Editing an antibody against an SCP2 domain

The target is an SCP2 domain-containing protein from Alicyclobacillaceae.

Target sequence: METIDARTIFAGMKTQFDPSAAKGVNAKIVYELSGHDASSWTLSVQDGALDVCEGRDDGRVQAIVRMSSDDFVKVAMGKANPMTLFMTGKLKIEGDPFLAQKFQSFFKKPDNI

Starting antibody Fv, with each chain numbered sequentially: VH: QVQLVQSGAEVKKPGSSVKVSCKASGGTLKNLVISWVRQAPGQGLEWMGWILVSDSVTNYAQKFQGRVIITADESSNTAYMELNSLKSEDTAVYYCAKEEQDYYPRFTPPTLDPLDIWGQGTMVTVSS VL: DIVLTQTPLSLPVSLGDQASISCRSSQSLSNSYGSSYFHWYLQKPGQSPKLLIYKVSNRASGVPDRFSGSGSGTDFTLKISRVEAEDLGVYFCSQVYFVLSITFGAGTKLELK

In silico complex, binder last:
Amino acid sequence: METIDARTIFAGMKTQFDPSAAKGVNAKIVYELSGHDASSWTLSVQDGALDVCEGRDDGRVQAIVRMSSDDFVKVAMGKANPMTLFMTGKLKIEGDPFLAQKFQSFFKKPDNI
Amino acid sequence: QVQLVQSGAEVKKPGSSVKVSCKASGGTLKNLVISWVRQAPGQGLEWMGWILVSDSVTNYAQKFQGRVIITADESSNTAYMELNSLKSEDTAVYYCAKEEQDYYPRFTPPTLDPLDIWGQGTMVTVSS
Amino acid sequence: DIVLTQTPLSLPVSLGDQASISCRSSQSLSNSYGSSYFHWYLQKPGQSPKLLIYKVSNRASGVPDRFSGSGSGTDFTLKISRVEAEDLGVYFCSQVYFVLSITFGAGTKLELK
């Protein structure tokens, strides 16, 4: 997946979403991607319904994940570990880090690890 | 199932260093987080730090920052904990332990899972 | 820093008794989006600690159903419905704060009267 970008990754997340895992959750998280291919993404969950929009919502947001676009793509391709990026300051979480982690649990595990 | 086997007991003088090994069998350490926990005689458990073996990324408890070095060698499937500037208060059994993950993190760090597999412990005695 | 306070520190029992061990956190361990990362370990004499209960109330593999965990917020409890000789040892509560720290209580020694 040598030419993958953030838009393609977020589209893939929509197809991997498990509504039952997100039942009863009402929350909003933003990914702020910096660098050459900078973009912002707002993920909203309302009781098992996911909405993913490019751009930053001006409303209340429970967590903001900040990282470079290149690192985001590397994580999606399994070429970087988000734990490493967090410990080295390349991934930052503002707000509720448990919400940021919980959002991951709403998506099916990929076949290749 | 992964098993963790630690190096043997050590007797050290104050001011010296100790390096305890933790070798895995029945599985690889490569994608694991290995924690080190110590227990002074008759006392409770004290977390010292962890290593993500694949990336050699570490996090240390504040109490041990500057004195502990946690490393790993993927080729020998072994993690190490080195404690420097030993004092009598460092006399303890030192354990390595691994977490078990229940999901695959993609875009955020996971919260550490509980420590489900523990080594047998290594007694380190610091005395003059 | 989160401090876990266990009570009692020593719990003398007769075999067949019900036992109850409390653990109080200096800060709430509740989050809006998941279970508390709060665990119990048992260390039998001469052995390494073993995971007993994870995420408040889930028994680890091989743990008998006479063990139960409960609690939320700052107050957590481990109960043993009928103490057996193999249950004797030191019980530690534990919490995990994201990727940053693991904290243990001081331990409760379950011992015969």

Every structure and every effect on binding described here is predicted by computation, and none has been measured.

Round 1 makes the edit H:E100K in CDR-H3, and predicted affinity rises. (H: and L: mark the antibody's heavy and light chains; residues without a prefix belong to the target.) Neither the glutamate nor the lysine keeps a steady contact with the target. Further along the loop, H:R106 gains a hydrogen bond to Q16 and stops leaning on Q104. Reversing the charge may change how the loop sits, but the contacts offer no direct explanation. This design becomes the current lead.

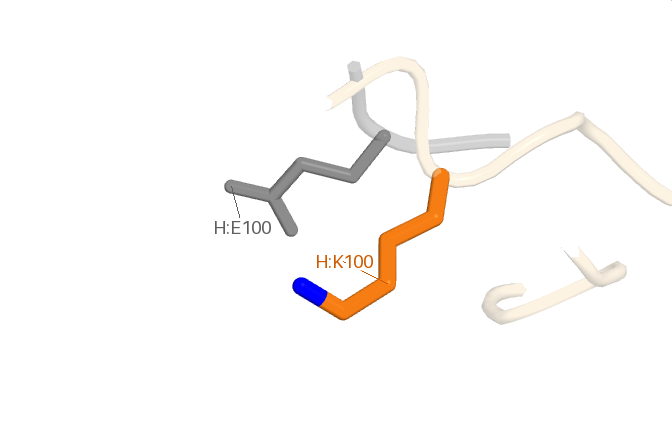
H:E100K, with the old side chain in gray and the new one in orange; target residues, blue in these close-ups, are too far away to appear here. Dashes in these pictures mark polar contacts in a single prediction; the discussion ignores those that don't recur across predictions.

Round 2 tries H:Y104L, also in CDR-H3, which is predicted to weaken binding. The tyrosine rests against P110, whereas the leucine only grazes Q104. H:L112 also loses M83, and L:Y33 loses a backbone hydrogen bond to K102. Aromatic rings stack well on proline, and a shorter, branched side chain probably cannot cover the same surface. The tyrosine stays.

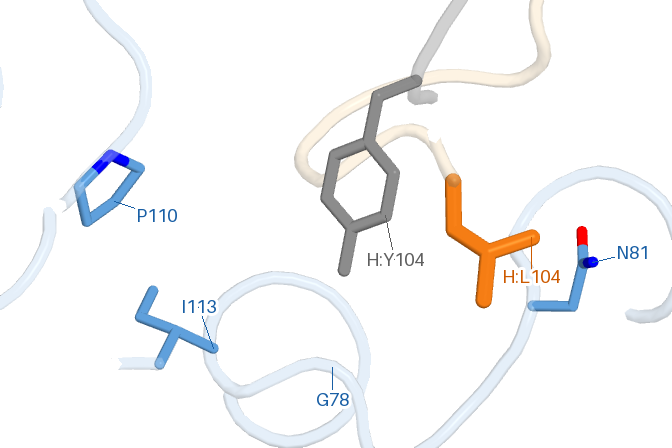
H:Y104L beside target residues G78, N81, P110 and I113.

In round 3, H:P109V brings a predicted gain. The proline lies against P82, M83, F86 and L91, but the valine sits elsewhere, on the helix carrying A100 and Q101. Its neighbors shift too: H:T108 picks up M67 and F72, H:F107 trades F72 for Q104, and H:R106 gives up its hydrogen bonds to Q16 and Q104. Removing proline's ring may let CDR-H3 settle differently while keeping a compact, nonpolar side chain here. The edit joins the current lead.

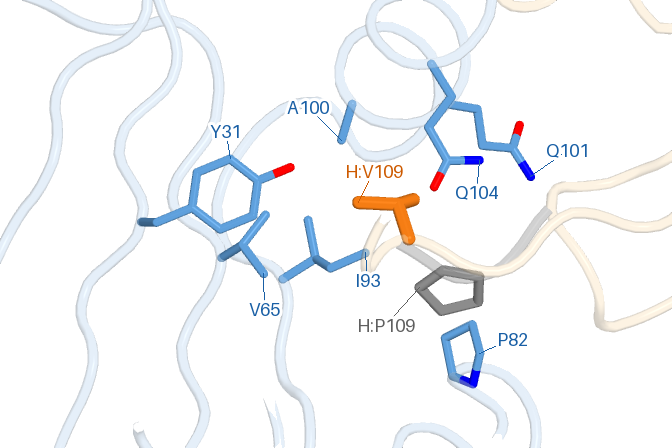
H:P109V among target residues including V65, P82, A100 and Q101.

Round 4 combines H:Y103D and H:V109Q with L:N31R in CDR-L1, and predicted affinity falls. The glutamine keeps A100 and Q101 and hydrogen-bonds to Y31 and, through the backbone, Q104. The arginine reaches F98 and hydrogen-bonds to Q101. However, the aspartate has no lasting contact where H:Y103 lay along K109 and I113, and H:T108 loses M67 and F72. The new polar bonds may not repay the lost nonpolar contact, though no single edit can be blamed. All three are dropped.

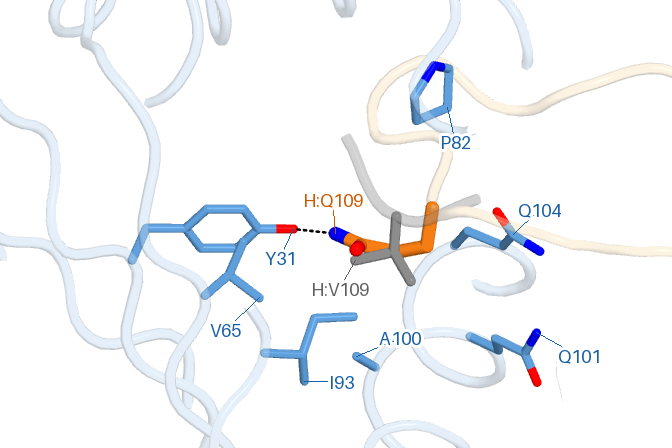
H:V109Q with nearby target residues, including Y31, A100, Q101 and Q104.

Round 5 brings in H:R106F, H:T108F and L:N31Y, which together are predicted to boost binding greatly. Where the arginine touched P110, H:F106 spreads over I9, G12, M13, Q16 and the target's F107. H:F108 keeps the threonine's contacts with Y31, F72 and V75, leaves M67, adds I9, M13 and A76, and makes a backbone hydrogen bond to Q104. L:Y31 rests on F98, whereas the asparagine only brushed D96.

The neighboring H:F107 gives up M13 and other partners, so the loop seems to be redistributing its rings over a largely hydrophobic site. Burying that surface is a plausible source of the gain, but this round cannot divide the credit. All three edits enter the current lead.

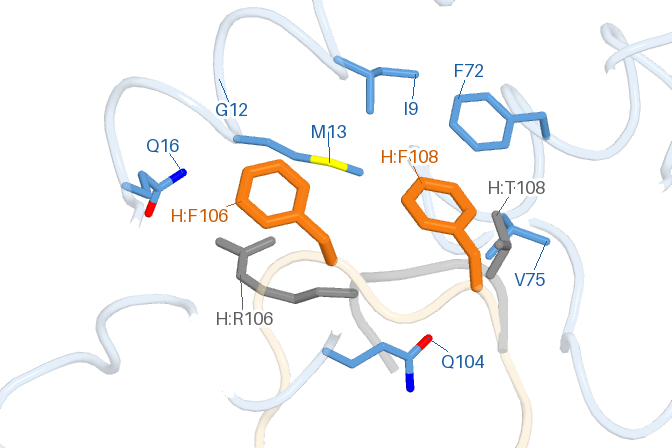
H:T108F and H:R106F with target residues I9, G12, M13, Q16, F72, V75 and Q104.

Round 6 makes the small change H:V109T, and the predicted loss is large. In the current lead, the valine touches V65, A100, Q101 and Q104. Threonine has nearly the same shape, with a hydroxyl replacing a methyl. It hydrogen-bonds to the backbone of A100 but no longer lies against V65 or Q104, and H:Y103 slips off P110 and I113. The likely lesson is that moving a hydroxyl from water into this spot costs more than its hydrogen bond returns. Valine is kept.

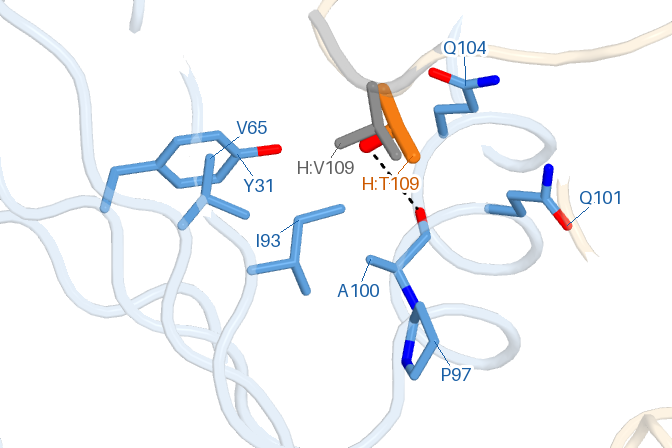
H:V109T amid target residues including V65, I93, A100, Q101 and Q104.

With H:F106N in round 7, the design is less likely to bind, by the model. The small, polar asparagine makes only glancing contact with M13, abandoning the rest of the patch the ring covered. H:Y103 loses P110 and I113, while H:Y104 moves from Q104 to K109 and P110. Since this edit stands alone, it suggests that the phenylalanine contributes in its own right, and H:F106 remains.

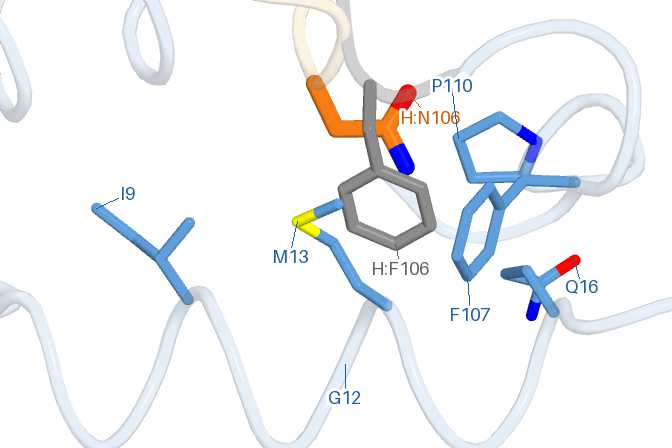
H:F106N near target residues I9, G12, M13, Q16, F107 and P110.

Round 8 tests H:L32Y in CDR-H1 and leaves predicted affinity about where it was. Neither side chain engages the target steadily. L:Y37 gains contact with F98 and a hydrogen bond to Q101, with no clear benefit. The current lead keeps its leucine.

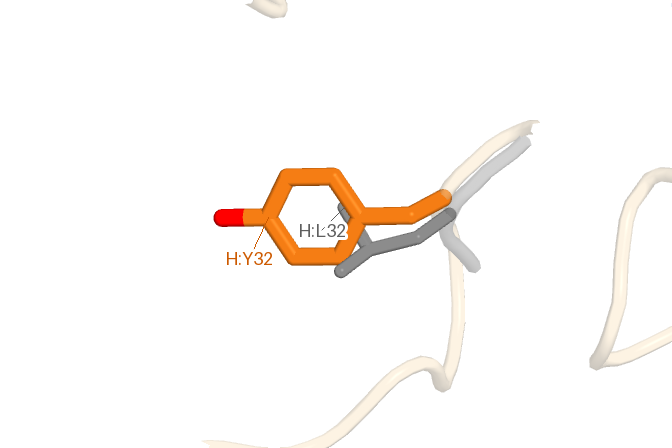
H:L32Y, with no target residue near enough to be drawn.

L:Y31S, in round 9, makes little difference to predicted binding. The serine gives up the tyrosine's contact with F98 and just skims D96. L:S32 loses L99, but L:L29 moves onto F98, which may compensate. The ring therefore looks dispensable, hinting that the heavy-chain edits supplied most of the predicted gain in round 5. With nothing won by the swap, L:Y31 stays.

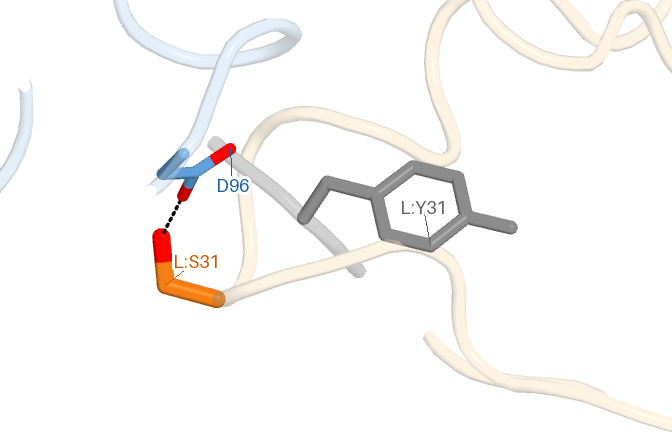
L:Y31S near target residue D96, with the old binder overlaid on the new pose.

Round 10 pairs H:D55L and H:V57L in CDR-H2 with L:Y97W in CDR-L3, and the set is predicted to diminish binding. H:L55 touches N81 but forfeits the aspartate's hydrogen bond to T84. H:L57 adds M83 to the valine's T84 and M87, and the tryptophan meets F98 just as the tyrosine did. H:V109 also loses its packing against Q104. The missing hydrogen bond or the extra bulk could be responsible, and the edits cannot be separated. None is retained.

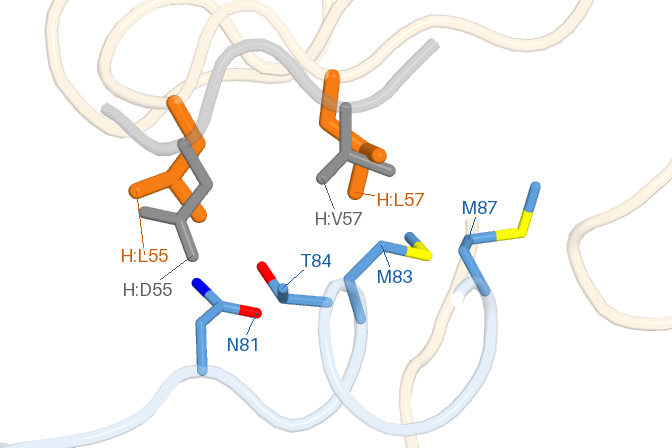
H:V57L and H:D55L facing target residues N81, M83, T84 and M87.

Round 11 tries H:F108I, and predicted affinity holds roughly steady. Isoleucine preserves the contacts with Y31, F72, V75 and A76 and the backbone hydrogen bond to Q104, exchanging I9 and M13 for M67. This pocket apparently accepts a substantial hydrophobic side chain whether or not it is aromatic. The current lead continues with phenylalanine.

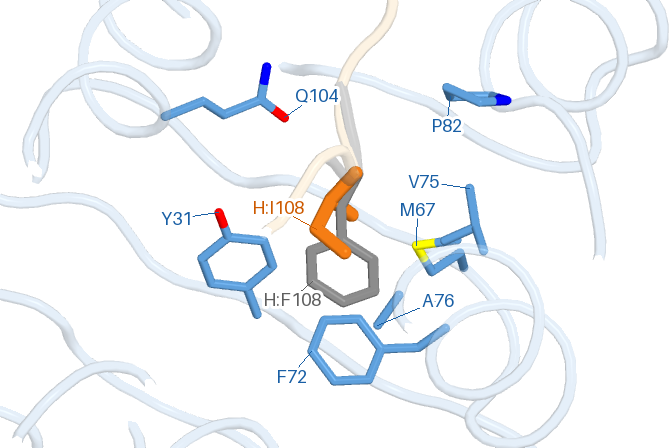
H:F108I surrounded by target residues including Y31, M67, F72, V75 and A76.

Round 12 returns to H:V109T, now with L:S32Y and L:S35T, and the result is a predicted loss. The heavy-chain threonine again bonds to the backbone of A100 and misses V65. L:Y32 keeps the serine's L99, extends to N26, A27 and Q62, and forms backbone hydrogen bonds with N26 and D96. L:T35 loses the serine's contact with K102. The drop is smaller than with H:V109T alone, so the light-chain pair may offset some of the cost, but it is not tested separately. The current lead is unchanged.

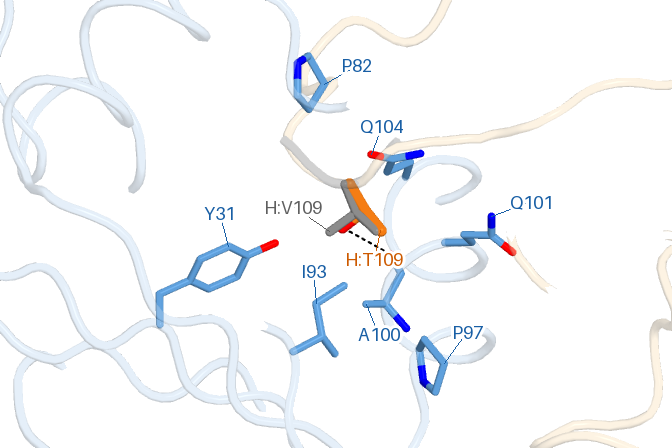
H:V109T with target residues including Y31, I93, A100, Q101 and Q104.

In round 13, H:L52G, H:P105S and H:F108Y go in together, and predicted affinity falls sharply. The glycine loses the leucine's contact with N81 and scarcely meets T84, while the serine loses the proline's hold on the target's F107. H:Y108 retains only V75 from the phenylalanine's pocket, and the backbone hydrogen bond to Q104 disappears. A hydroxyl may fit poorly in a pocket that takes phenylalanine or isoleucine, although the other two edits could also unsettle their loops. The set is discarded.

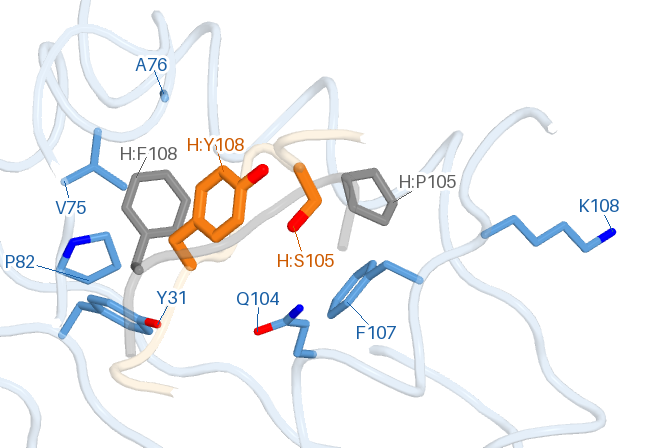
H:F108Y and H:P105S near target residues including Y31, V75, A76, Q104 and F107.

Round 14 makes the single edit H:V109Y, which is predicted to weaken binding severely. The tyrosine keeps V65, A100 and Q101, reaches I93 and hydrogen-bonds to the backbone of P97, but loses Q104 and its backbone bond. Around it, H:Y103 leaves I113, H:P105 leaves the target's F107, and H:F107 leaves P82. A large ring with a polar tip probably fits only by displacing the rest of the loop. Valine stays again.

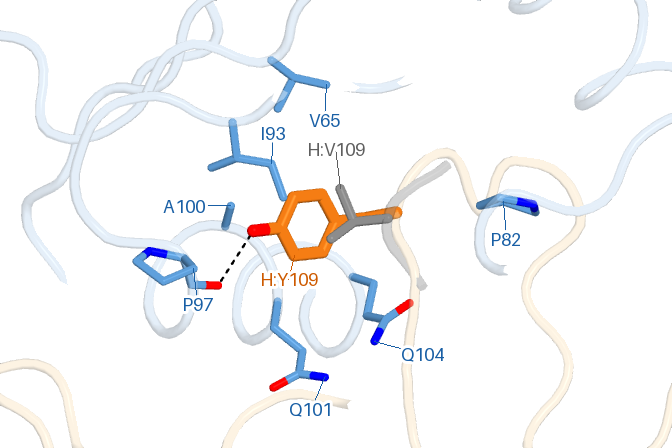
H:V109Y among target residues including V65, I93, P97, A100 and Q101.

Round 15 combines H:V57D, H:V109T and L:Y31F, and by the model the design is far less likely to bind. The complex cannot be placed reliably, so the new contacts are unknown. H:V109T already brings a large predicted loss alone, and the aspartate puts a charge where valine met T84 and M87, but their shares of the outcome are uncertain. These edits are not carried forward.

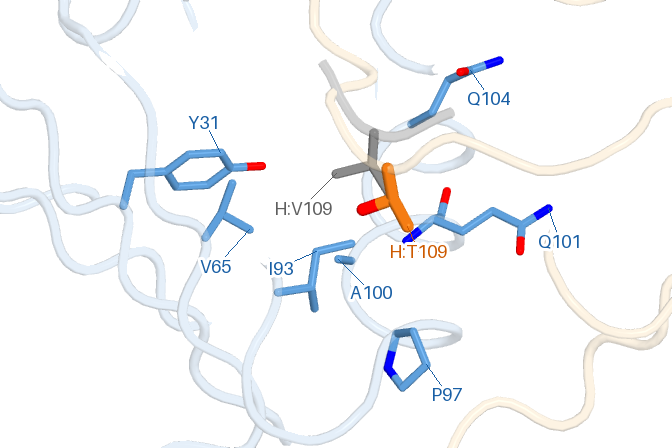
H:V109T in an uncertain pose, with target residues including V65, A100, Q101 and Q104.

The best design overall is the one from round 5, carrying H:E100K, H:R106F, H:T108F, H:P109V and L:N31Y. It is predicted to bind far more strongly than the starting antibody, and its interface is modelled with confidence.

Final sequence: VH: QVQLVQSGAEVKKPGSSVKVSCKASGGTLKNLVISWVRQAPGQGLEWMGWILVSDSVTNYAQKFQGRVIITADESSNTAYMELNSLKSEDTAVYYCAKEKQDYYPFFFVPTLDPLDIWGQGTMVTVSS VL: DIVLTQTPLSLPVSLGDQASISCRSSQSLSYSYGSSYFHWYLQKPGQSPKLLIYKVSNRASGVPDRFSGSGSGTDFTLKISRVEAEDLGVYFCSQVYFVLSITFGAGTKLELK

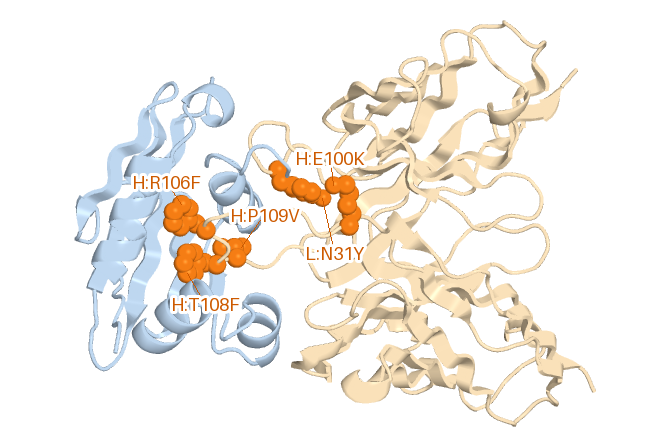
The final complex, with the target in pale blue, the antibody in pale orange and the side chains that differ from the start as orange spheres.

For this target, the predictions favor a CDR-H3 that fits nonpolar side chains closely into a hydrophobic site. Position H:106 does well with phenylalanine over I9, G12, M13 and Q16, and H:108 takes phenylalanine or isoleucine against Y31, F72, V75 and A76. Position H:109 looks the most demanding, preferring small, nonpolar valine beside V65 and A100. Lysine is favored over glutamate at H:100, for reasons the contacts leave unclear.

Around that core, the predictions support keeping the tyrosines at H:103 and H:104, the CDR-H2 contacts with T84 and M87, including the H:D55 hydrogen bond, and the untested L:F98 and L:V99 against F86. H:32 and L:31 tolerate the changes tried there on their own. What they argue against is a polar or bulky residue at H:109, a small polar one at H:106, possibly a hydroxyl at H:108, and trading well-fitted nonpolar contact for an extra hydrogen bond.